Substitutions in a minibinder against an HPt domain protein

The target was an HPt domain-containing protein from Nitrospirota.

Target sequence: MSSAKEEFIAEASDLLEESGRLILEIQDAFQTGPNPDSVNALFRSIHTLKGLSGLFGQQGISDLSHALESLLDGIRLGKIDVSDEVVRFLFNNIDILRSLVEELSKDKDKEQDVTGHLNNIEVFRNSLSGKTKGPELKGVIDESILMVLSEYEEHRLKTLHSTSYCTTQHFAR

Starting binder sequence: SRRDDRRVFRIMISRLKEIKENGGKEAEEARKRFKDFLKDFFDLYGDEEEYKEYLEELDNFFESGASEEAYESFVELLKSL

In silico complex, binder last:
């Protein structure tokens, strides 16, 4: 194995440790609301992990990081409110990524199936979009635009078979 | 931090060199991935001139066949990061 791949694994581990710390920062900012600097730093860490993992052929980690990046982008743009539910979900997925990186450090050739995790993120995102959009949006928007949004949301909703109970238990760690 | 960014970029450039030296069709996909990463990275800072500088170095790197001179030039650019 190349020393570059070993450096990637070490860097991925460091990025995920920093991500956990940033999520704690976001949670602790209760009185002042979410700190945009912490959210931007978390987004940047996950974006970097996506880029590194993609170059090293770690498609599972890259795909999962991409899905998390999309959720974080919604938070950055003010489309998703930061809540205890969102914080717990973020911690859970950081823990999943940590586990994938640990598996890779033990067996650098291990194939990693993230389909269930991607589905959980899509389900979670759809549950949040339903809260912020409201039913009236569909009745006001042009039908062609609604069809595009509907196909995107319909795909996300079809993956919303509600098995994704992610508790706060992983957060305490 | 700029030190953390420099380390990440160096790891990425080292990986690009490995892919290019091994040859094959994956080199163009890796080039595109790195271009996309550079664009997104510098969009976060809003510095189009830095992005162009890195893009020119990446182009030189690939056009030179990942020569040692182009690799060292790219790594030298990282010191300005």
């Amino acid at each position: 194995m190349s020393s570059a791949k070993e450096e990637f694994i070490a860097e991925a581990s460091d990025l995920l440790e920093e991500s956990g710390r940033l999520i704690l920062e976001i949670q602790d900012a209760f009185q002042t609301g979410p700190n945009p600097d912490s959210v931007n730093a978390l987004f940047r860490s996950i974006h970097t992990l996506k880029g590194l993992s993609g170059l090293f052929g770690q498609q599972g980690i890259s795909d999962l990081s991409h899905a998390l990046e999309s959720l974080l982008d919604g938070i950055r743009l003010g489309k998703i409110d930061v809540s205890d539910e969102v914080v717990r979900f973020l911690f859970n997925n950081i823990d999943i990524l940590r586990s994938l990186v640990e598996e890779l450090s033990k067996d650098k050739d291990k194939e990693q199936d993230v389909t269930g995790h991607l589905n959980n993120i899509e389900v979670f995102r759809n549950s949040l979009s339903g809260k912020t959009k409201g039913p009236e949006l569909k009745g006001v928007i042009d039908e062609s635009i609604l069809m595009v949004l509907s196909e995107y949301e319909e795909h996300r909703l079809k993956t919303l078979h509600s098995t994704s109970y992610c508790t706060t238990q992983h957060f305490a760690r | 931090s700029r030190r953390d960014d420099r380390r990440v970029f160096r790891i990425m450039i080292s990986r690009l060199k490995e892919i290019k030296e091994n040859g094959g069709k994956e080199a163009e996909e890796a080039r595109k991935r790195f271009k996309d990463f550079l664009k997104d990275f510098f969009d976060l800072y809003g510095d189009e001139e830095e992005y162009k500088e890195y893009l020119e170095e990446l182009d030189n790197f690939f056009e030179s066949g990942a020569s040692e001179e182009a690799y060292e030039s790219f790594v030298e650019l990282l010191k300005s990061l």

All structures and outcomes were computed rather than measured, with each effect judged by comparing predicted interfaces.

1. With the binder substitutions V8->T and E18->P, the modelled interface deteriorated sharply. V8, in the binder's first helix, had rested against target E11, T48 and L52. The more polar threonine hydrogen-bonded to E11 but lost L52. Further along that helix, proline gave up E18's hydrogen bond to target S2 and, lacking a backbone NH, may also have strained the helix. Either substitution could have been responsible, and the starting design remained the baseline.

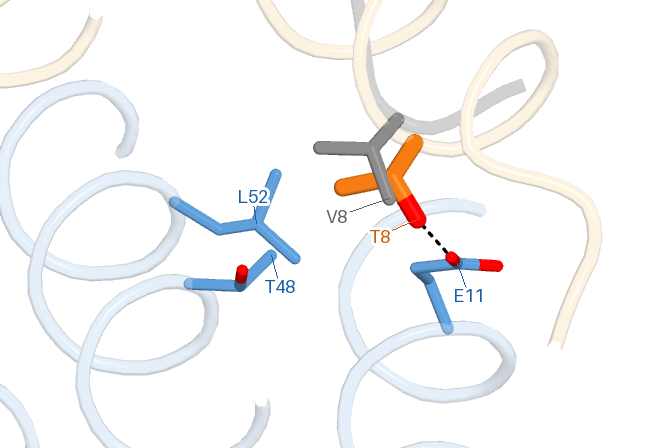
V8->T beside target E11, T48 and L52, with the old side chain in gray, the new one in orange and target residues in blue. In every panel, a dashed line is a polar contact in that particular model; the text goes by what most predictions agree on, which may be fewer bonds.

2. R15->H with E63->D was predicted to be beneficial. Histidine kept the first-helix arginine's contact with target L55 and F56, though not its hydrogen bond to the L55 backbone. A compact ring may suit this hydrophobic patch better than a long, charged chain. Nearby, binder S14 gained a hydrogen bond to target E7, and binder E18 one to the backbone of target A4. Position 63, in the third helix, had no lasting target contact in either form, so H15 was the likelier contributor, although it was not isolated. Both substitutions entered the baseline.

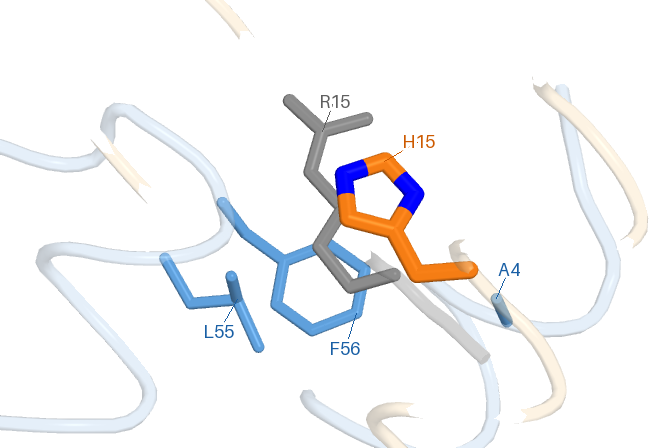
R15->H with target A4, L55 and F56.

3. Combining E18->K and R33->L gave a large predicted loss. Binder E18 had been hydrogen-bonded to the target A4 backbone, while R33, in the second helix, lay against target L55 and G57. One substitution reversed a charge, and the other replaced a long polar side chain with a branched hydrocarbon. The candidate could not be placed reliably on the target, so no new contacts could explain the result. The baseline stood.

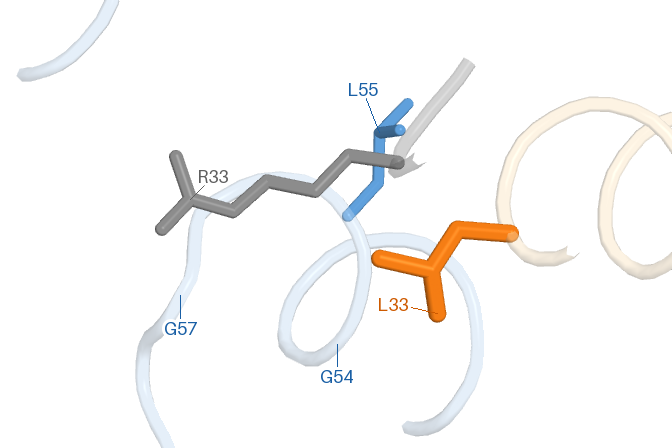
R33->L with target G54, L55 and G57.

4. The pair R10->E and F34->V was predicted to be strongly deleterious and was dropped. Binder R10 had only grazed target E7, and glutamate made no persistent contact. Valine in the second helix still touched target L55, as the larger phenylalanine had. Binder S14, however, lost its hold on target A4 and E7. An acid near E7 may have been repelled, or removing the aromatic ring may have loosened the binder's packing.

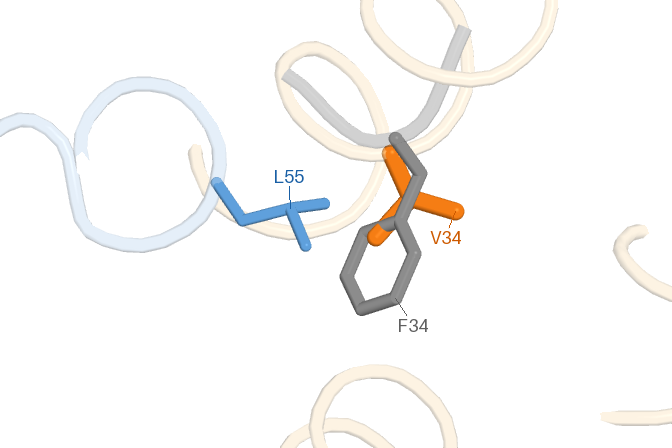
F34->V beside target L55.

5. M12->R and F41->L caused a steep predicted loss, leaving the baseline unchanged. Binder M12 had leaned on target L55 from the first helix, and F41 had only brushed target H47 from the second. No dependable binding arrangement emerged for this candidate. Placing a charge against a hydrophobic leucine was a plausible cause, though shrinking F41 could also have disturbed the fold.

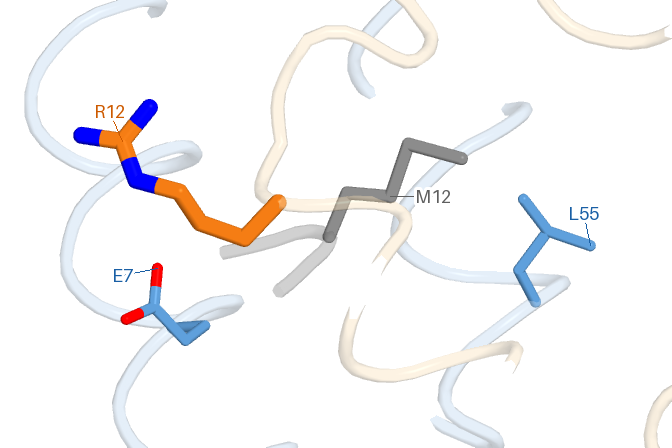
M12->R with target E7 and L55.

6. When I11->Q was paired with F41->V, the modelled interface deteriorated severely, and neither was kept. Binder I11 had sat at the heart of the first helix's binding face, against target E7, F8, E11, L52 and F56. Glutamine's amide would need hydrogen-bond partners that the leucine and aromatic rings cannot readily supply. That explanation remained an inference, since the candidate's placement was uncertain and F41, at the margin near target H47, had also changed.

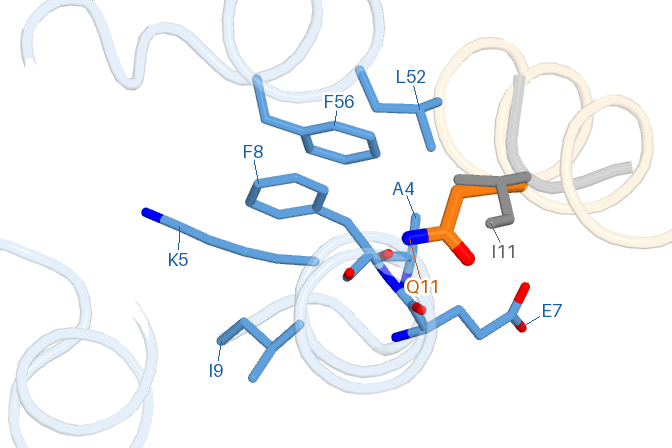
I11->Q, overlaid on the earlier design's pose, among target A4, E7, F8, L52 and F56.

7. I11->Q together with R33->A was also predicted to be highly deleterious. Alanine removed most of the side chain that had reached target L55 and G57, and again no trustworthy complex was obtained. Two losses sharing Q11 suggested that the site around target F8 and F56 disfavored a polar group, although each partner substitution might have done harm itself. The baseline was retained.

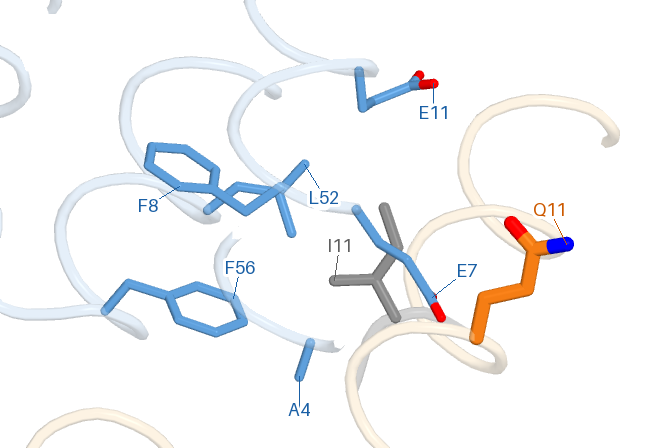
I11->Q, superimposed on the earlier design's pose, near target E7, F8, E11, L52 and F56.

8. E18->M with Y45->H was predicted to be neutral. Methionine lost the glutamate's hydrogen bond to the target A4 backbone and only skimmed target S2. In the second helix, Y45 had made glancing contact with target R44, which histidine did not maintain. Both interactions therefore seemed dispensable, making the lost hydrogen bond an unlikely sole explanation for candidate 3. Neither substitution was adopted.

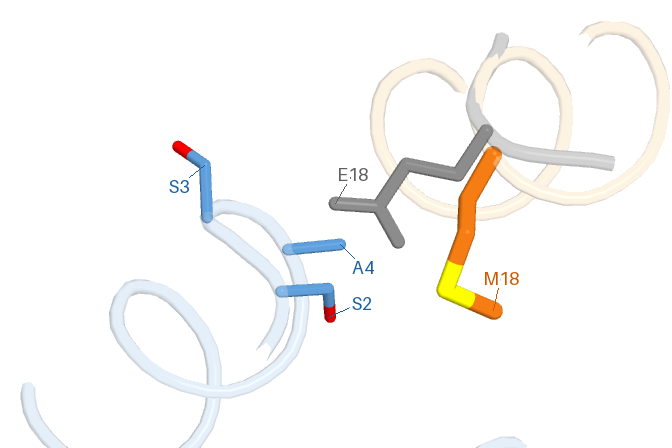
E18->M beside target S2, S3 and A4.

9. A large predicted loss followed I11->F and R33->L, and both were discarded. Phenylalanine kept position 11 hydrophobic, but its rigid ring may have been too bulky for the space isoleucine filled beside target F8, L52 and F56. The candidate had no reliable placement in which to check this. L33 had also appeared in candidate 3, so the change beside target L55 and G57 was an equally possible cause.

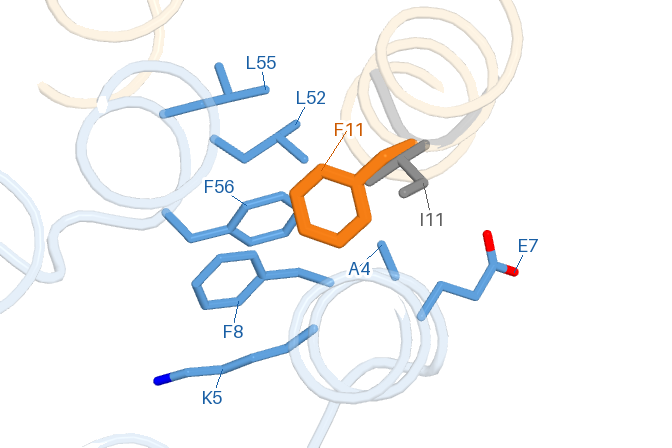
I11->F, overlaid on the earlier design's pose, among target F8, L52, L55 and F56.

10. With R7->Y and F37->V, the modelled interface deteriorated greatly. Tyrosine touched target E11 but could not reproduce R7's salt bridge to it. Binder F37, in the second helix, had covered target G51, L52 and L55, and the shorter valine no longer reached L52. The binder shifted, and its H15 lost contact with target L55. Glycine leaves room on a helix surface that a large ring can fill, so poorer filling and the lost charge pair may both have mattered. The baseline held.

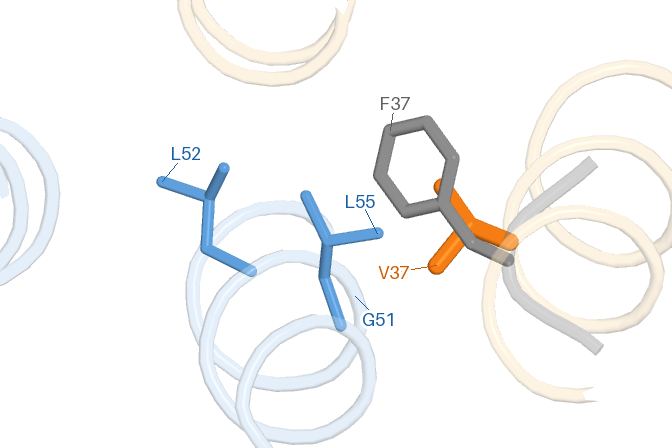
F37->V with target G51, L52 and L55.

11. R7->M and F37->H were likewise predicted to be strongly deleterious and were set aside. Methionine had no charge to offer target E11, while histidine put a smaller, more polar ring where phenylalanine had met target G51, L52 and L55. This complex could not be modelled with confidence. Because candidates 10 and 11 changed the same two positions, they could not show which mattered more.

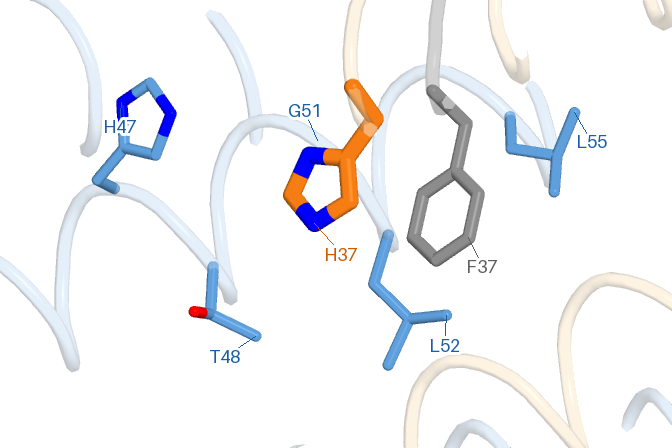
F37->H with target H47, T48, G51, L52 and L55.

12. E18->D plus R33->E produced a large predicted loss. The shorter aspartate hydrogen-bonded to target S2 instead of the A4 backbone. Glutamate at 33 still met target L55 but lost G57, while binder H15 gained a hydrogen bond to the L55 backbone. These modest differences did not explain the size of the loss. Since position 18 had tolerated methionine, the charge reversal at 33 was the likelier cause. Neither was carried forward.

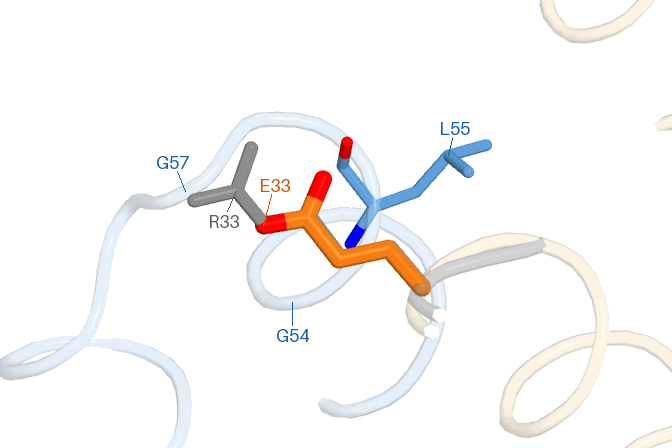
R33->E near target G54, L55 and G57, with the old binder overlaid on the new pose.

13. With S14->K and D40->S, the modelled interface improved. Lysine in the first helix turned serine's hydrogen bond with target E7 into a salt bridge, kept contact with target A4 and hydrogen-bonded to the target S2 backbone. Its length and charge appeared to suit this site. In the second helix, S40 gave up aspartate's salt bridge to target K50 but still hydrogen-bonded to target H47. The binder shifted, bringing its D5 into a salt bridge with target R44 and its V8 back against target E11 and T48, while its F37 left target L52. The gain belonged to the pair, and both joined the baseline.

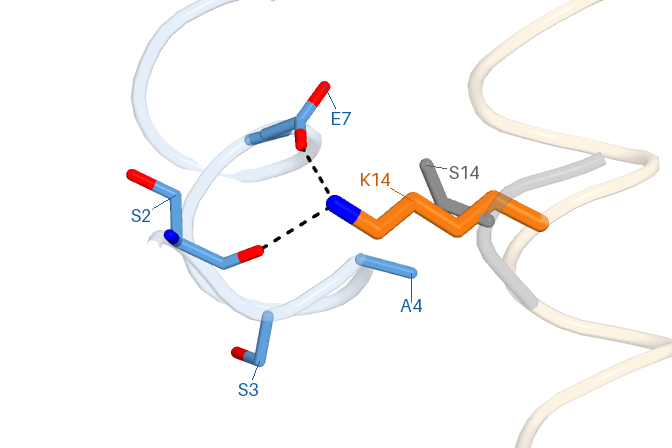
S14->K with target S2, S3, A4 and E7.

14. R7->K with H15->S was predicted to be deleterious. Lysine preserved the salt bridge to target E11 and added one to target D14. Serine still touched target F56 but lost histidine's contact with target L55, including the backbone hydrogen bond present in this baseline. The bridge from binder D5 to target R44 also disappeared. Serine was plausibly too small to cover the hydrophobic patch, and the baseline stayed.

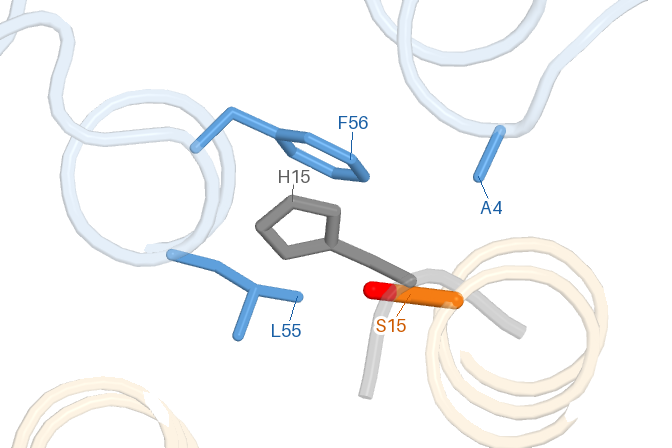
H15->S with target A4, L55 and F56.

15. D4->R and V8->I brought a predicted loss and were not kept. Binder D4, early in the first helix, had made no lasting contact, whereas arginine formed salt bridges with target E11 and E18 and lay against target L15. Isoleucine met target E11, T48 and L52, just as valine had. Yet the binder moved, its M12 left target G51, and the bridges from its D5 and R10 to target R44 and E7 broke. The extra bulk at position 8 may have displaced the helix.

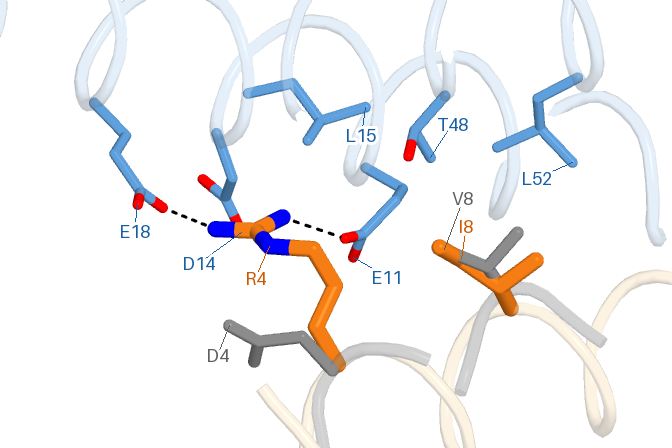
V8->I and D4->R with target E11, D14, L15, E18, T48 and L52.

16. D4->R with R33->N left the modelled interface essentially unchanged. R4 again reached target E11 and L15, which pointed to I8 as the likelier problem in candidate 15. In this baseline, binder R33 had hydrogen-bonded to target Q59 and the G54 backbone. Asparagine lost Q59 but kept the G54 bond and the contact with target L55. A neutral hydrogen-bond donor thus seemed tolerable, unless R4 had offset its cost. The baseline was not replaced.

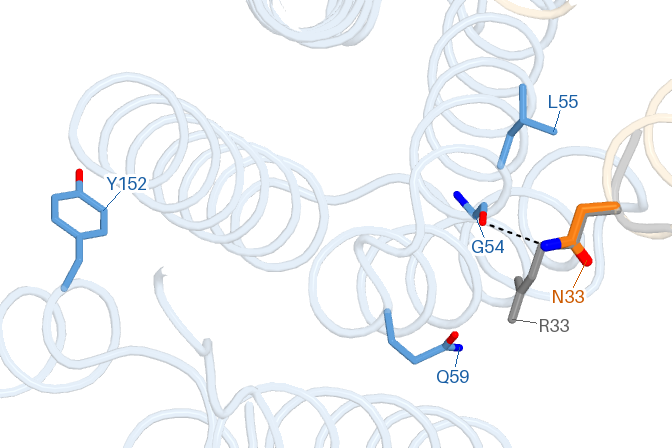
R33->N with target G54, L55, Q59 and Y152.

The best design was candidate 13, which carried S14->K, R15->H, D40->S and E63->D. Its interface was predicted with confidence and represented a large predicted gain over the start.

Final binder sequence: SRRDDRRVFRIMIKHLKEIKENGGKEAEEARKRFKDFLKSFFDLYGDEEEYKEYLEELDNFFDSGASEEAYESFVELLKSL

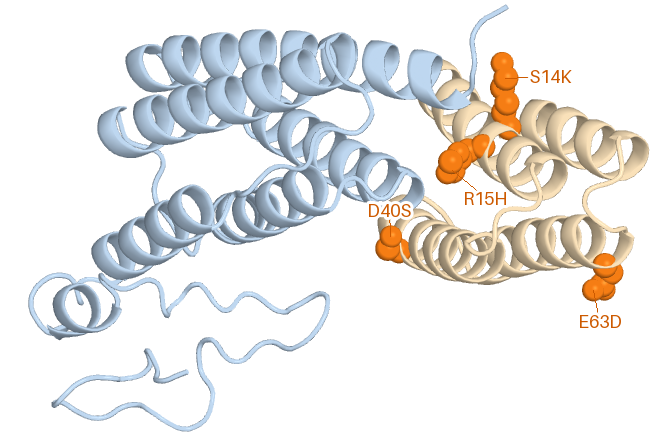
The final complex, with the target in pale blue, the binder in pale orange and side chains differing from the start as orange spheres.

The predictions favored a closely fitted hydrophobic center, with binder V8, I11, M12 and F37 covering target F8, T48, G51, L52, L55 and F56, and H15 lying against target L55 and F56. Around it they favored positive side chains at binder positions 7, 10 and 14, facing target E11 and E7. They also favored a hydrogen-bond donor at 33 for the target G54 backbone and a small polar residue at 40 for target H47. Binder positions 4, 18 and 45 appeared more permissive.

As substitutions were always paired, the cautions were tentative. The predictions argued against polar residues or size changes in the hydrophobic center, a small side chain at 15, loss of positive charge at 7, acids at 10 or 33, nonpolar residues at 33, and proline within the first helix. Added salt bridges did not ensure a predicted gain when existing contacts were lost.